Engineer: A phenylalanine on one of the target's loops has binder side chains gathered around it. The target is a flavodoxin domain-containing protein from Bacillaceae, and the design is an 84-residue minibinder.

Target sequence: MKTLILYESKHGTVAHAASILAESLNGEVVAVKLSDDNIPPLAGFDAVILGGSIYFGKIQKTMSRYIVKNRQELLRKKLGLFICGAHPDQKEREKELQQAYPKELMIQAAAADILGYQIHIQELNLLEAIIVKSILGLKEDKDGLDRGKIEAFARKMNK

Starting binder: MTLDELIAKGDELIGESRAVLRSEGDVDEAEVVRILREEIFVLRRLQDIMKTESGEERERAEEEYEKVRELLLDLFFSEMDRND

Analyst: That is target Phe56, which all three binder helices touch. The second and third also rest against a target helix carrying Leu127, Ile131 and Ile135. Every binding verdict here, like every structure, is computed rather than measured.

Engineer: Take the start as the running best. Is binder swap Asn83Ser a help, a hindrance or neither for binding?

Analyst: Neither, by prediction, so it is not kept. In the binder's tail, Asn83 only grazes target Lys10 and Glu128. Ser83 makes a backbone hydrogen bond to target His11, and binder Met80 gains contact with target Leu124, without evident benefit.

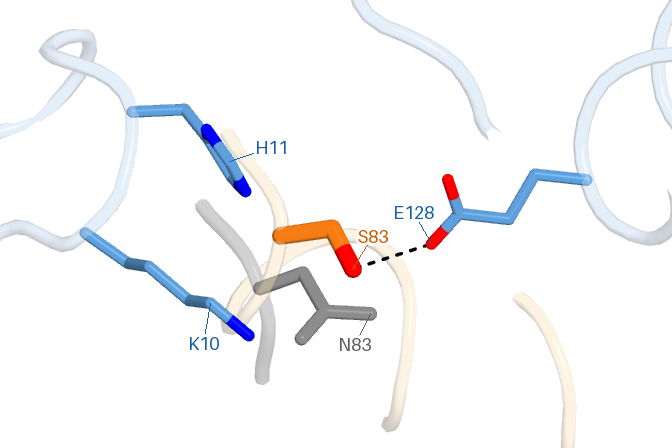
Asn83Ser, with the old side chain gray, the new one orange, and target Lys10, His11 and Glu128 blue. Each close-up shows one of several predicted models, with close polar atoms joined by dashes; the text counts only contacts that most of the models share.

Engineer: Classify binding after Phe77Leu as increased, decreased or unchanged.

Analyst: Decreased, in the prediction. Phe77, on the binder's third helix, lies against target Ala86, Pro88 and Leu136. The mutant has no reliable placement, but leucine may be too small to span that patch.

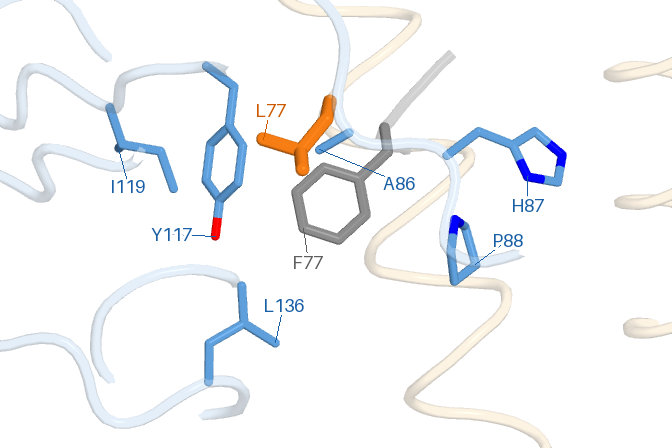
Phe77Leu beside target Ala86, Pro88 and Leu136.

Engineer: Following Leu36Val, how does the binder compare with the running best?

Analyst: It is predicted to bind worse. Leu36 reaches from the second helix to target Leu127 and Ile131. The mutant's position is uncertain, though valine's shorter reach and poorer fit in helices could both matter.

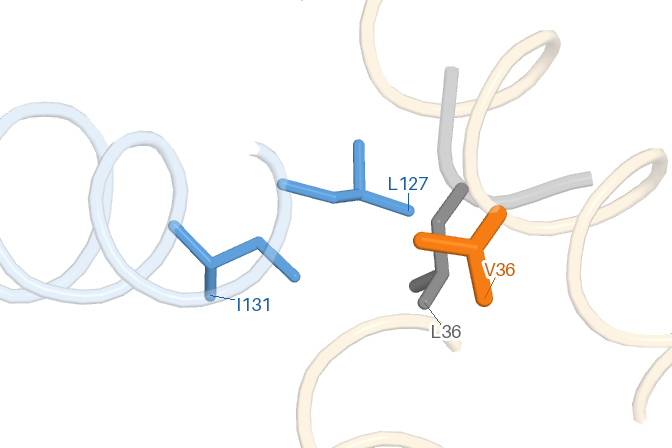
Leu36Val beside target Leu127 and Ile131.

Engineer: After Leu72Trp, does the binder hold the target more or less avidly?

Analyst: Less avidly, the prediction suggests. Leu72 on the third helix meets target Ile131. Tryptophan is also hydrophobic, but its bulk may crowd the facing helix, and no dependable bound arrangement emerges.

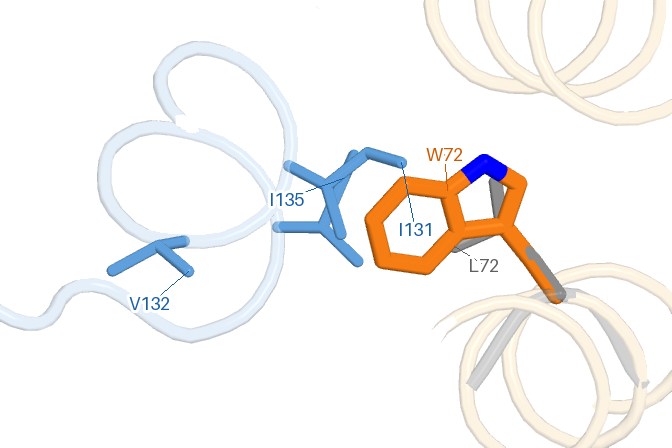
Leu72Trp laid onto the earlier design's pose, near target Ile131, Val132 and Ile135.

Engineer: Does Met80Arg make this a weaker or a stronger binder?

Analyst: A weaker one, as modelled. Met80, at the end of the third helix, touches target Ile119. The mutant cannot be placed with confidence, perhaps because it brings a charge into a nonpolar spot.

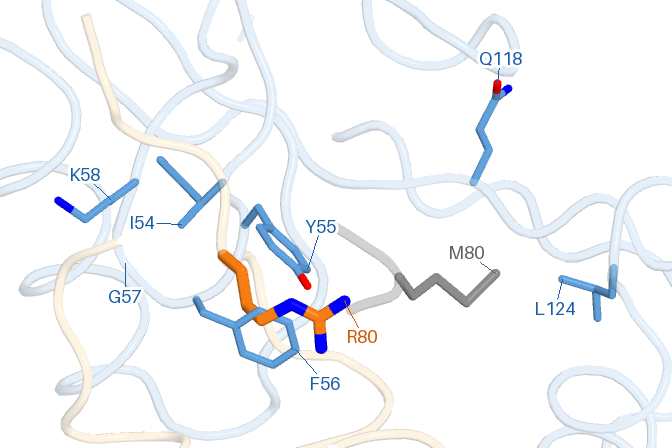
Met80Arg laid onto the earlier design's pose, near target Phe56, Lys58 and Leu124.

Engineer: Is complex formation favoured or disfavoured by Val27Tyr?

Analyst: Disfavoured, by prediction. Val27, in the loop between the binder's first two helices, nestles against target Tyr55 and Phe56. Another ring may not fit there, although the mutant's geometry is too uncertain to show it.

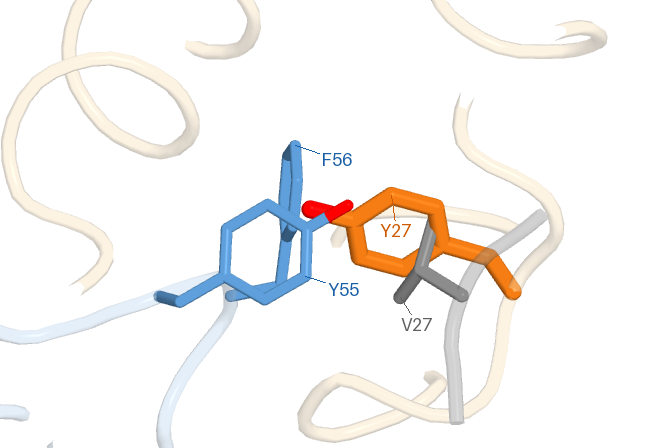
Val27Tyr laid onto the earlier design's pose, beside target Tyr55 and Phe56.

Engineer: What is your verdict on Ile40Thr: help, hindrance or neither?

Analyst: A predicted help, and this mutant becomes the running best. Ile40 on the second helix presses on target Ile130 and Ile131, whereas the smaller, more polar threonine only brushes them and Leu127. Binder Val33 and Leu36 also lose target Leu127, and binder Leu73 loses target Ile135. These losses do not explain the gain.

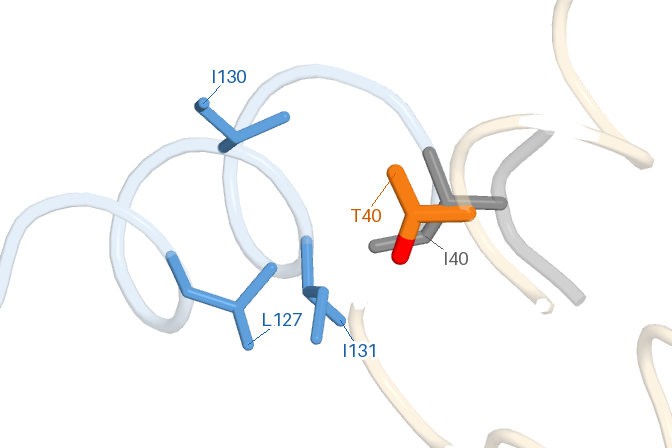
Ile40Thr beside target Leu127, Ile130 and Ile131.

Engineer: With Thr40 in place, is binding increased, decreased or unchanged by Met80Arg?

Analyst: Greatly decreased, as computed. Met80 here touches both target Ile119 and Leu124, and the arginine mutant again finds no trustworthy placement. A loss in both backgrounds suggests that this patch prefers an uncharged, hydrophobic partner.

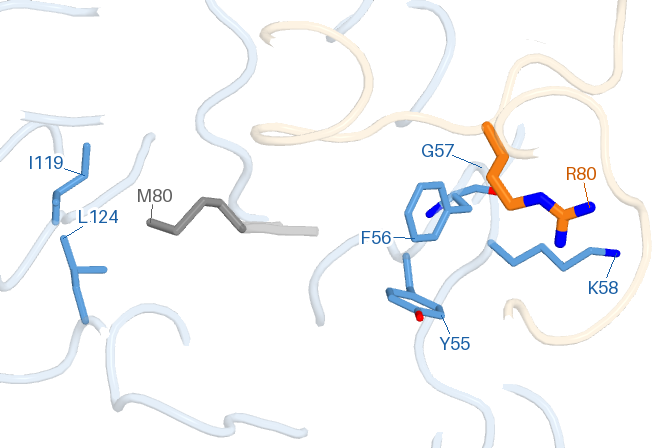
Met80Arg laid onto the earlier design's pose, near target Lys58, Ile119 and Leu124.

Engineer: How does Glu79Arg compare with the running best?

Analyst: It is predicted to bind far better, and it is carried forward. Glu79 on the third helix scarcely reaches target Tyr55 and Phe56. Arginine lies against both rings and forms a salt bridge with target Glu128, so it probably suits this spot in both shape and charge. Binder Glu29 also gains a hydrogen bond to target Tyr55, and binder Ser78 now bonds backbone to backbone with target Phe56.

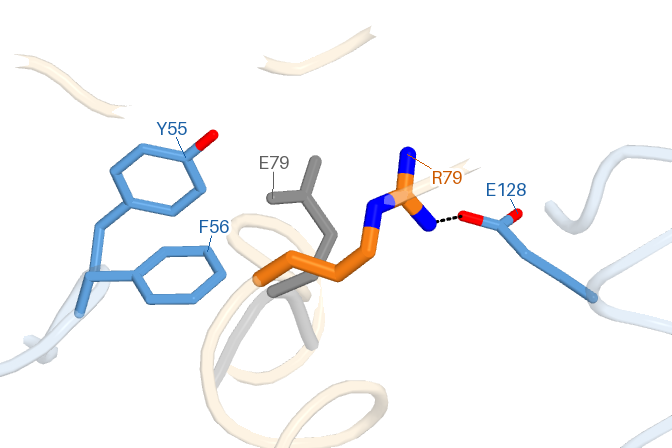
Glu79Arg beside target Tyr55, Phe56 and Glu128.

Engineer: Does the Ser78Met mutant bind more or less avidly?

Analyst: Less avidly, as modelled. Ser78 on the third helix touches target Phe56 as well as making that backbone bond. Methionine keeps the packing but loses the bond, and binder Val27 parts from target Tyr55. The longer side chain may nudge the backbones out of line.

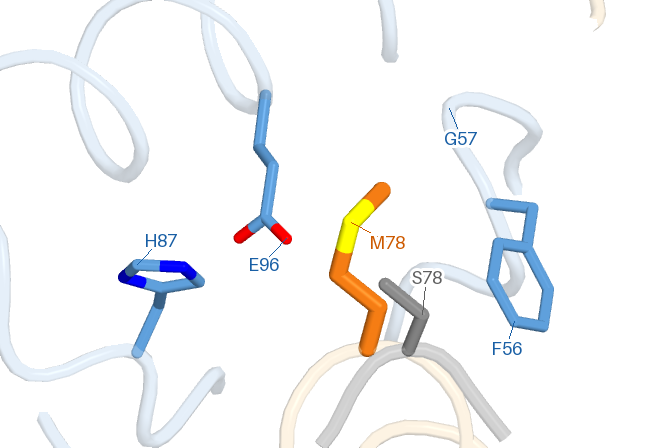
Ser78Met beside target Phe56, Gly57, His87 and Glu96.

Engineer: Is the binder stronger or weaker with Leu72Tyr?

Analyst: Far weaker, by prediction. The leucine that meets target Ile131 is replaced, and the mutant has no convincing bound position. Tyrosine and tryptophan both fare badly, which suggests too little room for a large ring.

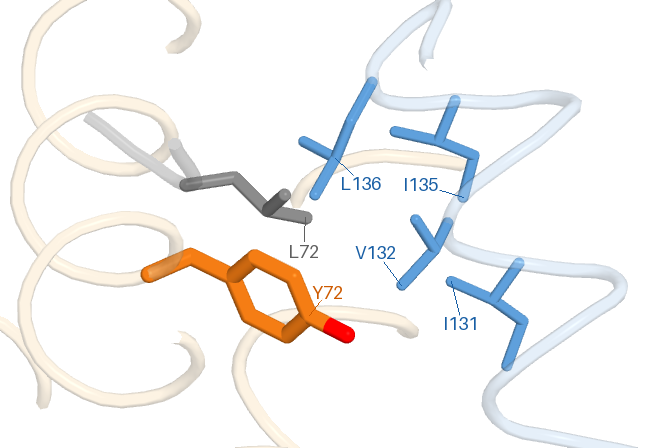
Leu72Tyr beside target Ile131, Val132, Ile135 and Leu136.

Engineer: Does Asp74Ser favour or disfavour the complex?

Analyst: It favours it in the prediction, and joins the running best. Both aspartate and serine at this third-helix position hydrogen-bond to target His87, so the contacts leave the gain unexplained. Possibly a small neutral group gives up its surrounding water more cheaply than a charged one.

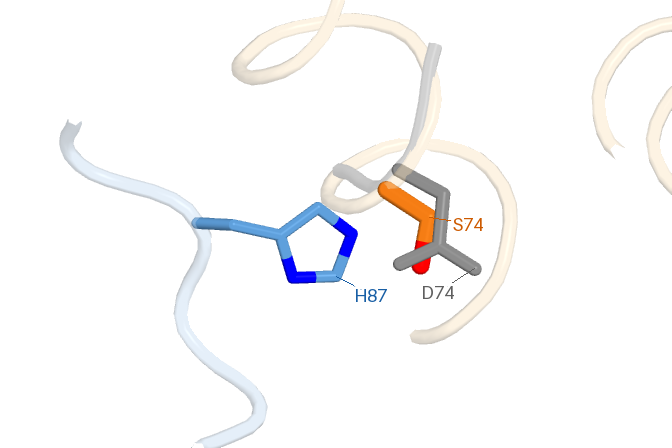
Asp74Ser beside target His87.

Engineer: Is Asp81Gly a help, a hindrance or neither?

Analyst: A help, as computed, and it is kept. Asp81, just past the third helix, rests on target Ser53. Glycine hydrogen-bonds through its backbone to Ser53 and to the backbone of target Ile54, probably because it can bend in ways other residues resist. The gain comes even though binder Arg82 loses a salt bridge with target Glu128 and sits near the similarly charged target Lys10.

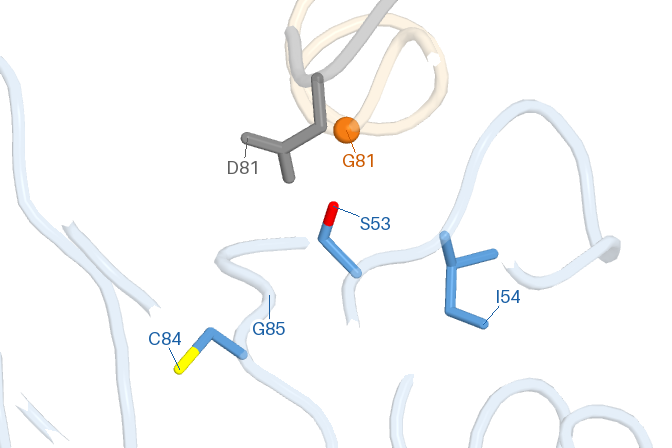
Asp81Gly beside target Ser53, Ile54, Cys84 and Gly85.

Engineer: Classify the effect of Phe77Val on binding.

Analyst: Predicted binding is sharply decreased. Valine keeps target Ala86 and touches His87, but gives up the ring's contacts with Pro88 and Leu136. Binder Phe76 picks up target Leu136 without making good the loss. As with leucine, the side chain seems too small.

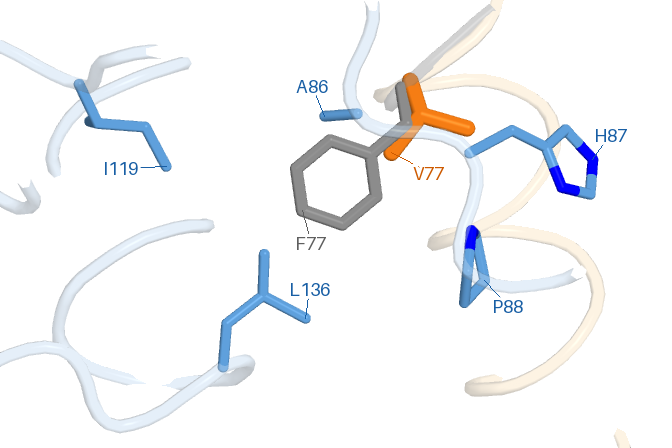
Phe77Val beside target Ala86, His87, Pro88 and Leu136.

Engineer: Following Phe76Met, where does the binder stand against the running best?

Analyst: It is expected to bind worse. Phe76 on the third helix covers target Glu128, Ile131 and Val132. Methionine misses Val132, and binder Phe77 loses target Leu136, so the neighbouring rings may support each other. Binder Arg82 is no longer close to target Lys10, but any relief is apparently too small.

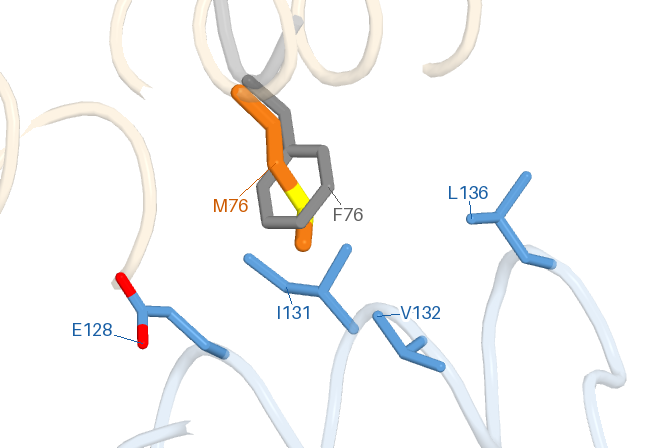
Phe76Met beside target Glu128, Ile131, Val132 and Leu136.

Engineer: After Glu24Gln, is binding more or less avid?

Analyst: Apparently neither; predicted binding is about the same, and Glu24 stays. This binder loop residue skims target Lys58, while glutamine skims Phe56, Lys58 and Lys95. Binder Asp26 loses its salt bridge with target Lys58 at no clear cost.

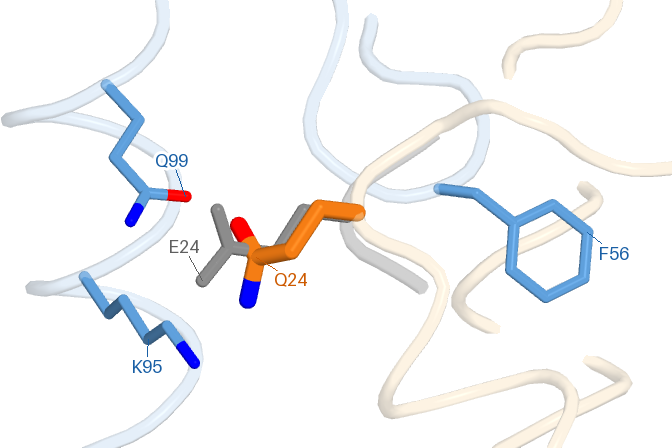
Glu24Gln near target Phe56, Lys95 and Gln99.

Engineer: Does Arg82Tyr weaken or strengthen the binder?

Analyst: It weakens it greatly, as modelled. Arg82 in the tail lies against target Tyr55, whereas tyrosine goes to target Ile119 and Leu124, and the binder shifts. Binder Glu29 gains packing and Arg79 a backbone bond with target Phe56, but binder Val20 and Leu21 lose that ring, and Val27 loses target Tyr55. That disruption probably outweighs ending the repulsion from target Lys10.

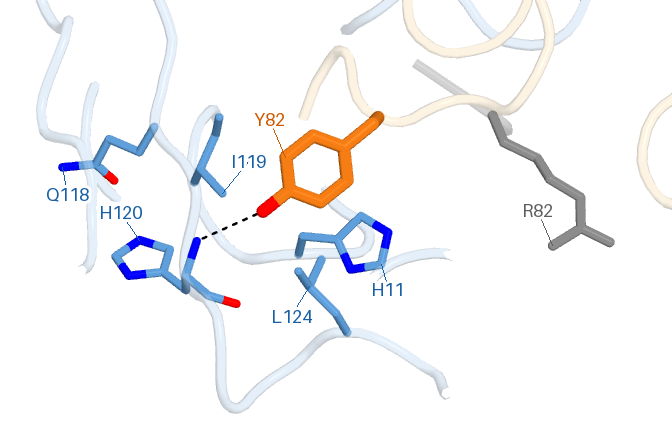
Arg82Tyr, with the old binder laid onto the new pose, near target His11, Ile119 and Leu124.

Engineer: Is complex formation favoured or disfavoured by Asp84Thr?

Analyst: Neither, by prediction, so the running best stands. With either side chain, the binder's terminal residue hardly reaches target Lys10.

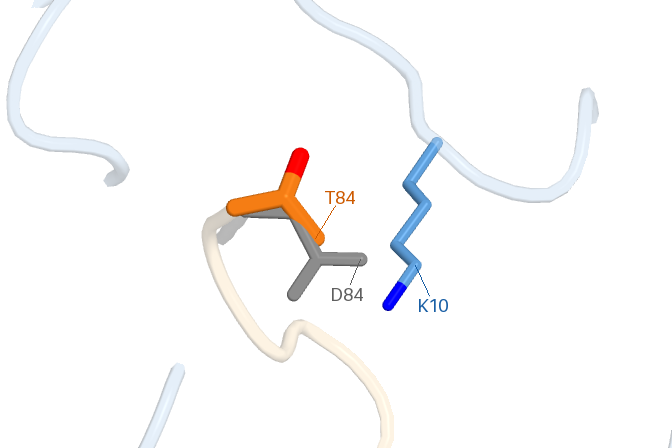
Asp84Thr near target Lys10.

Engineer: Which design is best overall?

Analyst: The one carrying Ile40Thr, Asp74Ser, Glu79Arg and Asp81Gly. It is predicted to bind far better than the start, with a confidently modelled interface.

Its sequence: MTLDELIAKGDELIGESRAVLRSEGDVDEAEVVRILREETFVLRRLQDIMKTESGEERERAEEEYEKVRELLLSLFFSRMGRND

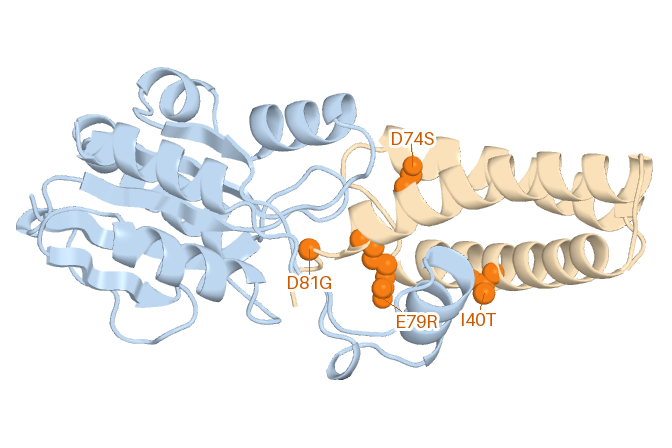
The final complex, with the target pale blue, the binder pale orange and the side chains that differ from the start as orange spheres.

Engineer: What does this target want from a binder?

Analyst: The predictions favour a close fit around target Tyr55 and Phe56. On the binder, that means a compact Val27, a small Ser78 whose backbone can bond to the target loop, and Arg79, which meets both rings and target Glu128. They also favour Gly81 for backbone bonds to target Ser53 and Ile54, and arginine over tyrosine at 82.

For the nonpolar patches, they favour binder Phe76 and Phe77, leucines at 36 and 72 against target Ile131, and a hydrophobic Met80. The small polar Thr40 and Ser74 are preferred too, for less clear reasons, while the swaps at binder positions 24, 83 and 84 make little difference.

They argue against shrinking binder positions 36 or 77, giving up the ring at 76, adding large rings at 27 or 72, and lengthening 78. Charge needs careful placement: arginine brings a large predicted gain at 79, but a loss next door at 80.